Designing a minibinder against Liberibacter RsfS

The target was RsfS, the ribosomal silencing factor of Liberibacter.

Target sequence: MSADIEKKNQKNNNSDSCLQLVIEVLQETKADDISHIKATPNRPLVCDNMIIVSGRSTKHVSSIADKLISYLKQKKIDVHGVEGLLASNWVLVDLGDIMVHIFHPESRKLYDLESMWT

Starting minibinder, 77 residues: DLDILALLVYLHRLPAQKPPTRKRQQRVEAWRDLILHIVAKERAQAGPGDTETRRRLDEFERTAEALAGGFRARAAQ

A model of the two together, with the target as the first chain:
């Protein structure tokens, strides 16, 4: 009884395993140029972990986003929000402690988010 | 395209349900800075005659500053 409760709680609360699942999906969907930026005391971020990737087309961007969201929901991981999916030039997937940005290459070059923290 | 208004909603919600801390204040400021960065990029793309886009971007900028300033005021007491 107690072991079942602890397993359930550990499964739902492990953000490091969530990060690994996210990276795996992004690799399996052939996302390009996967960049991972971690918050530090000297480099505050909007969240603890930002992941920035490229899709090769707006269809590929939306496919990456859809597959990521579907897989995370299947694993009972909360998706706090999704923005930009209709146009898919830039999709933001908010997982709370992890923020995933999925860009078309032109939009990634335009917004250049990494430059804010390097 | 990502809607800057949606980013402002995230900034608005950050302080809503927990007492302010230094980490949350830094996160609020990081969100403001992200929004301002995006506004600057959008402003550079807008043509000289597109006064409506530039006016909307000015409004987004002011909203981001106001939301971040409001959190700072509450954090100070």
């Amino acid at each position: 009884m107690s072991a079942d409760i602890e397993k359930k709680n550990q499964k739902n609360n492990n953000s490091d395993s969530c990060l690994q699942l996210v990276i795996e999906v992004l690799q399996e969907t052939k996302a390009d140029d996967i960049s991972h930026i971690k918050a530090t005391p000297n480099r505050p971020l909007v969240c603890d972990n930002m992941i920035i990737v490229s899709g090769r087309s707006t269809k590929h961007v939306s496919s990456i986003a859809d597959k990521l969201i579907s897989y995370l929901k299947q694993k009972k991981i909360d998706v706090h929000g999704v923005e930009g999916l209709l146009a898919s030039n830039w999709v933001l997937v908010d997982l709370g402690d992890i923020m995933v940005h999925i860009f078309h290459p032109e939009s990634r070059k335009l917004y250049d988010l990494e430059s804010m923290w390097t | 395209d990502l809607d800057i208004l949606a980013l402002l909603v995230y900034l608005h919600r950050l302080p809503a349900q927990k007492p302010p801390t230094r980490k949350r204040q830094q996160r609020v400021e990081a969100w403001r800075d992200l929004i301002l960065h995006i506004v600057a990029k959008e402003r550079a793309q807008a043509g000289p005659g597109d006064t409506e886009t530039r006016r909307r971007l000015d409004e987004f900028e002011r909203t981001a500053e106001a939301l971040a300033g409001g959190f700072r005021a509450r954090a100070a007491q």

The site on the target comprised a loop from P44 to D48, a strand surface bearing E83, W90, D94 and M99, and a mostly helical stretch from L110 to M116. Binder helix 1 lay against the strands, while helix 2 reached across all three regions. Every structure and every effect on binding described here was computed by a prediction model rather than measured. Each variant was made from the best binder so far, called the parent.

1. Y10I/W31Y changed a tyrosine resting on target D94 and a tryptophan on target V46 and M99. Set against the parent, the variant was about equal in predicted binding and was not kept. I10 touched target E83, while Y31 met target L92 and M99 and hydrogen-bonded to D94. These gains may have offset lost packing on target V46.

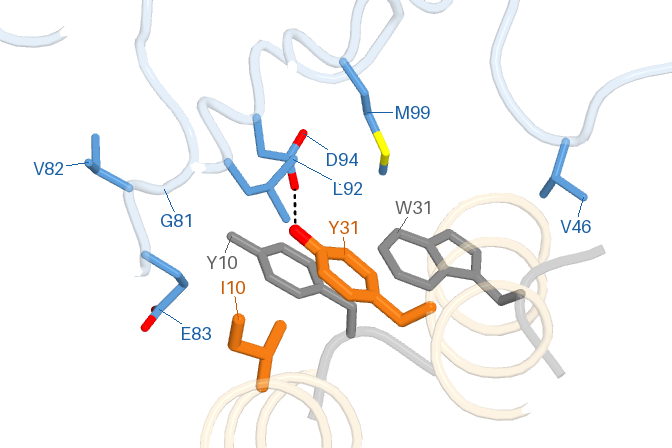
W31Y and Y10I are shown near target V46, E83, L92, D94 and M99, with old side chains gray, new ones orange and target residues blue. Throughout, dashed lines are the polar contacts of just the one model drawn; the text follows the consensus of the predictions, so the two can differ.

2. W31Y/H37K paired the same tryptophan edit with replacement of a histidine that touched target M116 and hydrogen-bonded to the backbone of target Y111. With these edits, the binder likely ranked far below the parent. No reliable pose emerged. Since Y31 had been tolerated before, suspicion fell on the lysine.

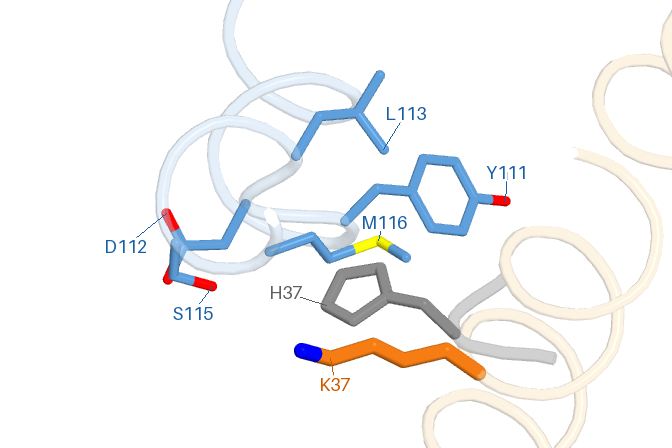
H37K is shown with target Y111, D112 and M116.

3. W31Y/K41L changed the tryptophan on target V46 and M99 and a lysine lying against target Y111. Once both edits were in the sequence, predicted affinity was much higher, and this variant became the parent. Both new residues kept the old partners, but helix 1 traded contacts at L2 and A6 for one between I4 and target E83, and the backbone of binder D1 bonded to target Y111. That adjustment may have helped, though neither edit could be credited alone.

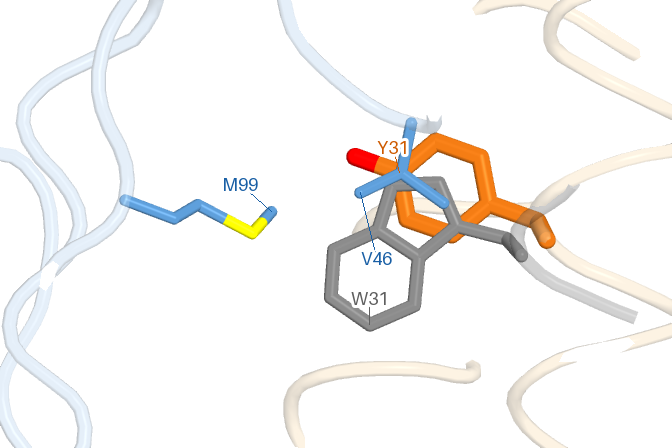
W31Y is shown with target V46 and M99.

4. Q26M/H37D/L41A altered residues touching, respectively, target P44, target Y111 and M116, and target Y111. As long as these edits were included, the binder was predicted to fall far short of the parent. It could not be placed with confidence. An aspartate near target D112 may have been repelled, although the other edits could also have contributed.

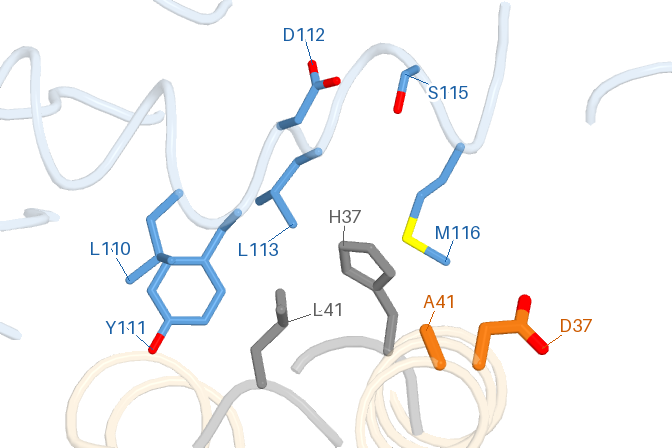
H37D and L41A are shown with target L110, Y111, D112 and M116.

5. H37R changed only the histidine that met target M116 and the Y111 backbone. According to the model, it likely diminished binding greatly. Arginine still touched M116, but the hydrogen bond vanished and the binder shifted. The compact histidine ring probably placed a hydrogen-bonding group where a long, flexible side chain could not.

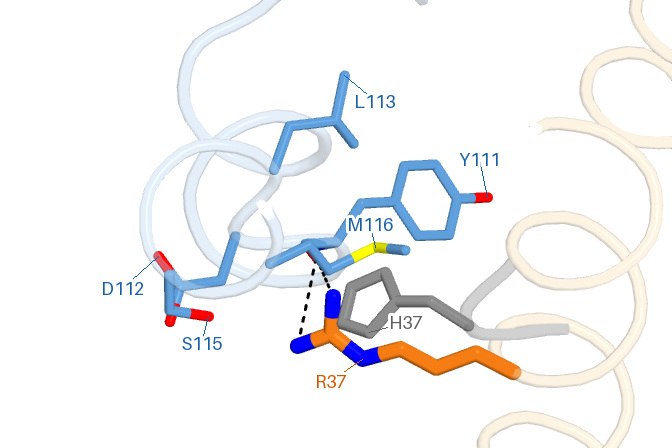
H37R is shown with target Y111, D112 and M116.

6. I4K/L7E/I38T replaced three hydrophobic residues: I4 on target E83, W90 and L92, L7 on target E83 and L92, and I38 on target W90 and Y111. The edits were expected to lower affinity sharply. The model found no dependable arrangement, plausibly because charged and polar groups suited this largely nonpolar patch poorly.

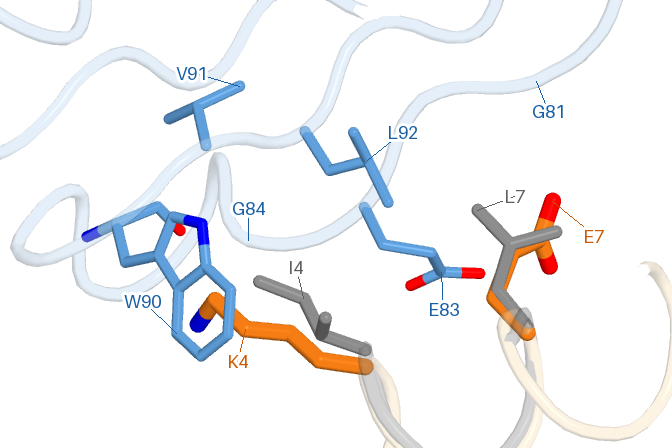
I4K and L7E are shown with target E83, W90 and L92.

7. L7A shortened the leucine touching target E83 and L92. Compared with the parent, the variant showed superior predicted binding and was carried forward. Alanine kept only the E83 contact, while binder Y31 lost target M99 and binder L34 lost target W117. These losses did not explain the gain; perhaps a small residue let helix 1 settle more comfortably.

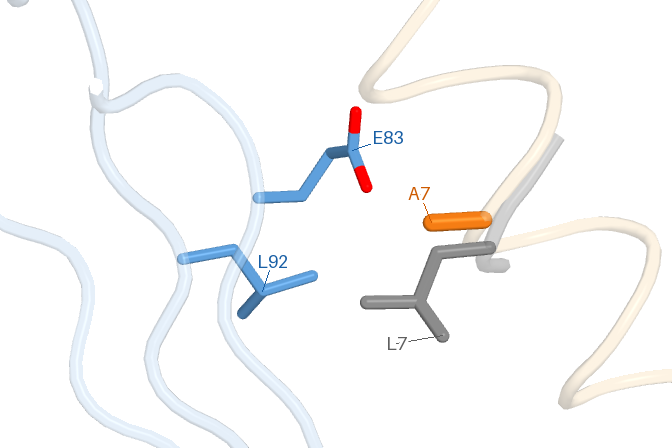
L7A is shown with target E83 and L92.

8. D1E/E42N changed two residues hydrogen-bonded to target Y111, D1 through its own backbone. With this pair, the binder likely ranked far below the parent. Its placement was uncertain, leaving no contacts to explain the drop.

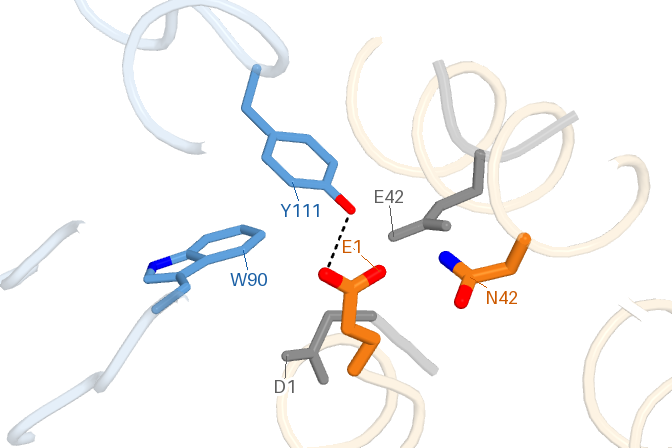
D1E and E42N are shown with target W90 and Y111.

9. L11I/I38Q altered a leucine against target D94 and the isoleucine against target W90 and Y111. Once these edits were present, computed affinity was much lower. No trustworthy complex formed in the model. A polar amide against two aromatic rings seemed the likelier cause, though this variant did not separate the edits.

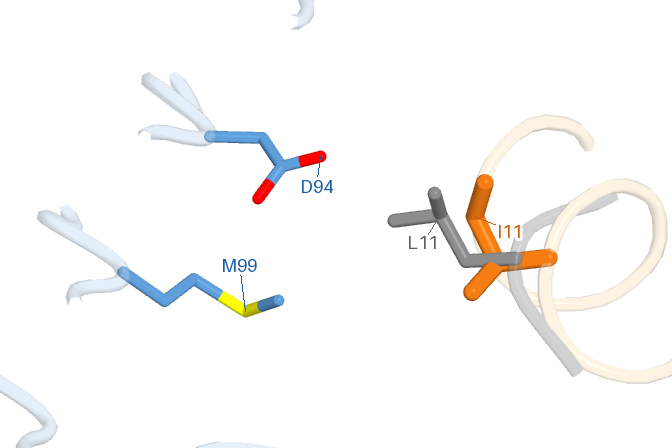
L11I is shown with target D94 and M99.

10. I4L/A30Y changed the isoleucine on target E83 and W90 and an alanine on target L45 and V46. Carrying both, the binder was predicted to underperform the parent by a wide margin. L4 met target W90 and Y111, while Y30 reached target V46, C47, M50, M99 and W117 and hydrogen-bonded to H101. However, the binder moved, losing contacts with target P44 and the V46 backbone. The bulky tyrosine probably pushed helix 2 out of position.

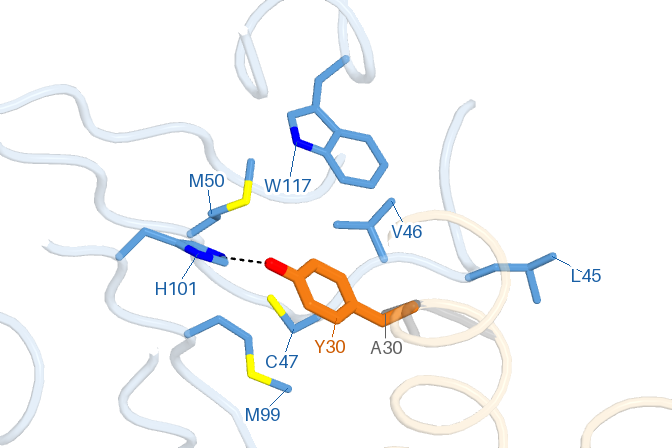
A30Y is shown with target V46, M99, H101 and W117.

11. T21S edited a loop threonine that had no lasting contact with the target. The model indicated that it likely had little effect on binding, and the parent stayed. Serine also made no steady contact, presumably the reason so little changed.

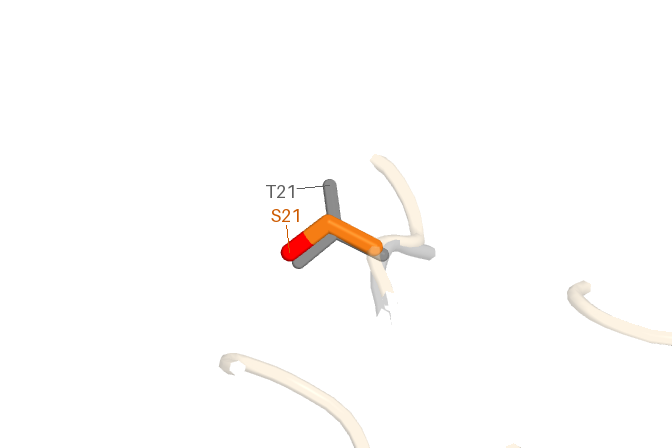
T21S is shown with no target residue close enough to draw.

12. L11R/A30S/E42Q replaced residues touching target D94, target L45 and V46, and target Y111, respectively. The set was expected to reduce affinity greatly. Yet R11 formed salt bridges with target E83 and D94, S30 bonded to the backbone of target P44, and Q42 kept the Y111 bond, although binder D1 lost its own. The new polar contacts may not have repaid the cost of shedding water.

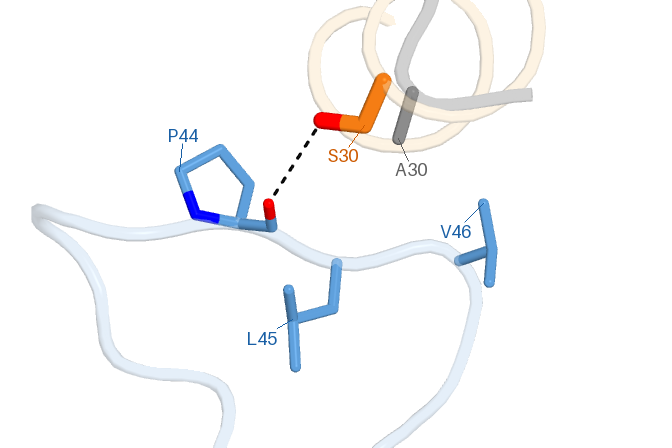
A30S is shown with target P44, L45 and V46.

13. L11N/R27Y/H37V removed the leucine on target D94, the histidine on target Y111 and M116, and an arginine that bonded to the backbone of target V46 and formed a salt bridge with D48. Against the parent, modelled binding was far inferior. No pose was convincing, possibly because helix 2 had lost polar anchors on both sides of the site.

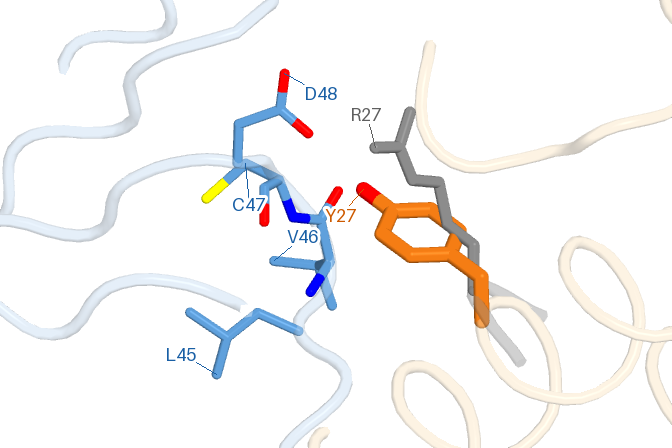
R27Y is shown with target V46, C47 and D48.

14. L11V/R27N again changed the leucine on target D94 and the arginine on target V46 and D48. With these edits, the binder likely ranked far beneath the parent. The model could not position it reliably. Short, neutral asparagine could not replace the salt bridge, a plausible cause, though the valine may have shared the blame.

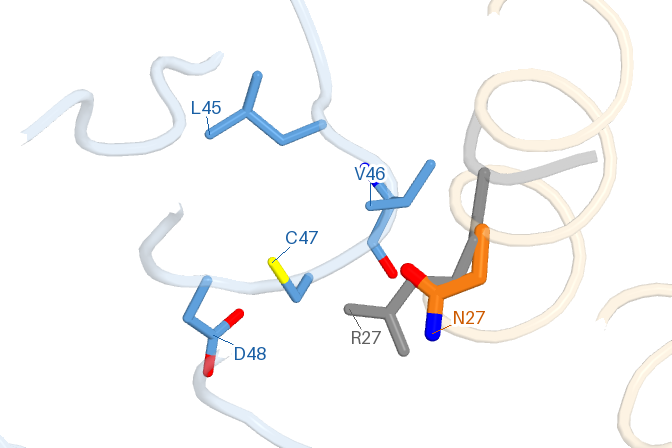
R27N is shown with target V46, C47 and D48.

15. I38Q alone replaced the isoleucine against target W90 and Y111. Once glutamine was in place, predicted affinity was much lower. This single edit left the binder without a credible pose, suggesting that the two aromatic rings needed a nonpolar partner.

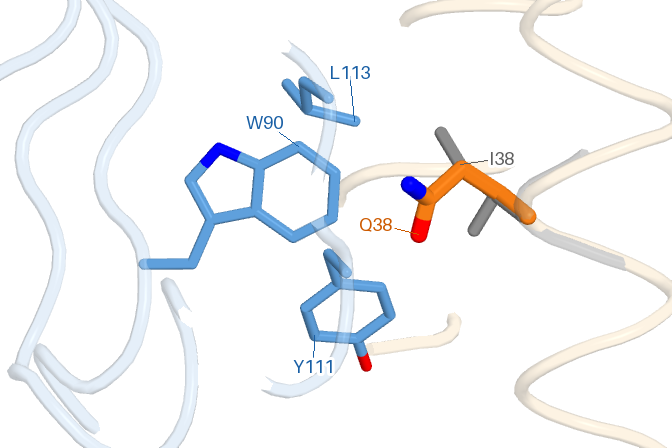
I38Q is shown with target W90, Y111 and L113.

16. P15L/P19R/L41K replaced two prolines lacking steady target contacts and the leucine on target Y111. With all three included, the binder was predicted to outbind the parent, and it became the new parent. The restored K41 lay on Y111, while L15 and R19 made no regular contact. Binder H37 gained a bond to the backbone of target D112, and binder R27 lost its bond to target V46. Removing a proline may have steadied helix 1, but no edit was isolated.

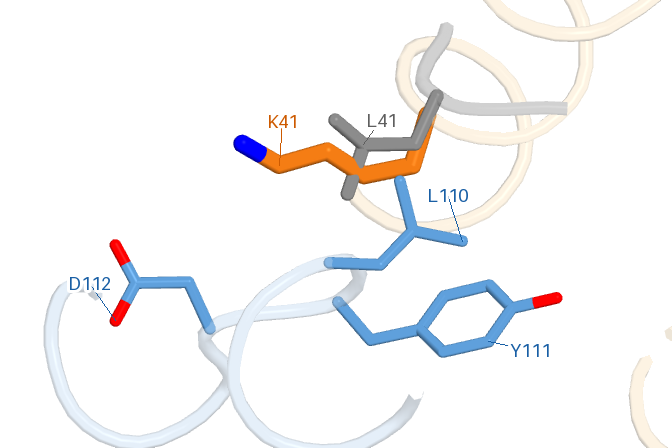
L41K is shown with target L110, Y111 and D112.

17. Q45E changed a glutamine resting on target L110. It was expected to leave affinity essentially intact and was not adopted. Glutamate made the same contact, which suggested that shape mattered more than charge here.

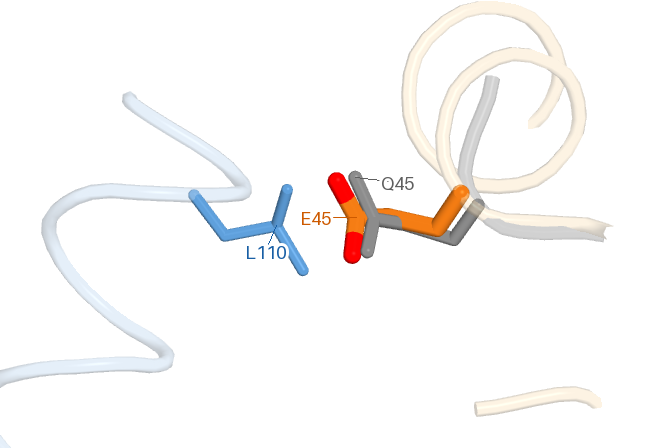
Q45E is shown with target L110.

18. I4P/K41N/E42V altered the isoleucine on target E83, W90 and L92 and two residues on target Y111. The edits were expected to leave affinity about the same, so the parent remained. P4 touched target G84 and W90, N41 bonded to the Y111 backbone, and V42 touched Y111 without a hydrogen bond. New packing of binder L5 and L8 on target W90 may have balanced losses that included the salt bridge from binder K23 to target D48.

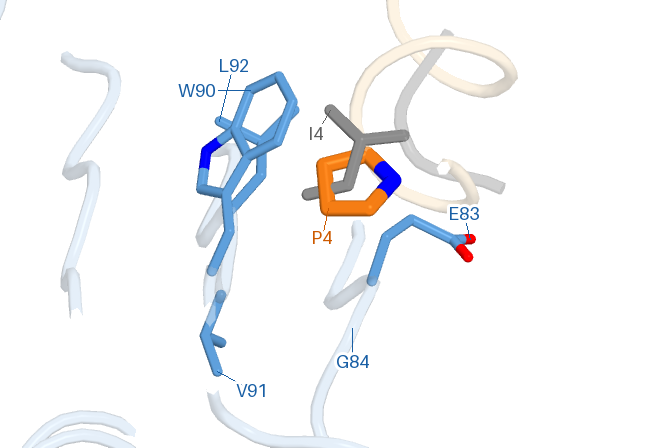
I4P is shown with target E83, G84, W90 and L92.

19. I4N/R27F changed the same isoleucine and the arginine that touched target V46 and C47 and paired with D48. Set against the parent, the variant was far inferior in predicted binding. It adopted a different pose, with N4 hydrogen-bonded to target N89 and Y111, and F27 against target P44 and W117. Losing both a hydrophobic contact and a salt bridge probably undermined the earlier arrangement.

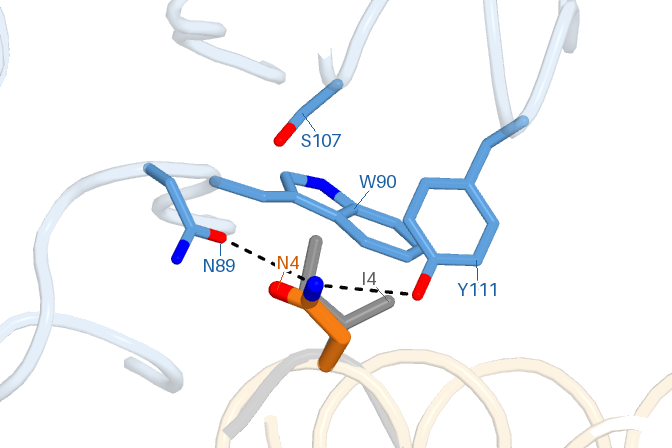
I4N is shown with target N89, W90 and Y111.

The best design was variant 16, which carried L7A/P15L/P19R/W31Y relative to the start and was predicted to bind far better, with a confidently modelled interface.

Final sequence: DLDILAALVYLHRLLAQKRPTRKRQQRVEAYRDLILHIVAKERAQAGPGDTETRRRLDEFERTAEALAGGFRARAAQ

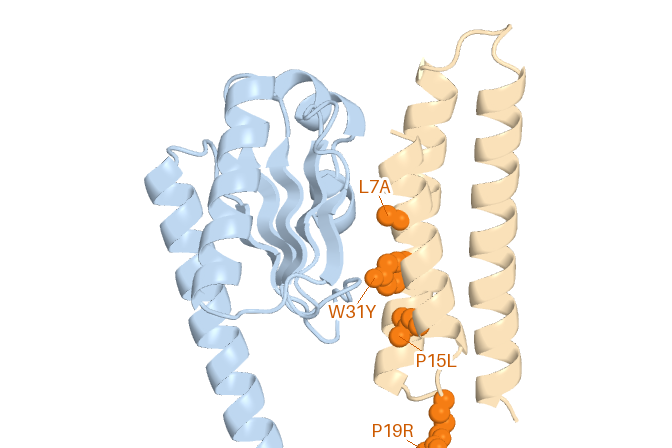
The final complex is shown with the target pale blue, the binder pale orange and side chains that differ from the start as orange spheres.

The predictions favored a binder whose helix 2 spanned the site. Single edits gave the clearest support to nonpolar I38 against target W90 and Y111, and to H37 bonding to the target backbone at Y111 and D112. Combined edits suggested keeping arginine at binder position 27 for target D48, and alanine at 30 against target L45 and V46. Binder Y31 and L34 added packing on V46. On helix 1, the predictions favored a small residue at 7 and, less certainly, a nonpolar one at 4. Binder positions 21, 41 and 45 accepted some variation.

The changes to avoid, by these predictions, were a polar residue at 38, replacement of H37 or R27, and probably bulk at 30. Extra contacts were no guarantee of better modelled binding, particularly when the binder shifted to make them.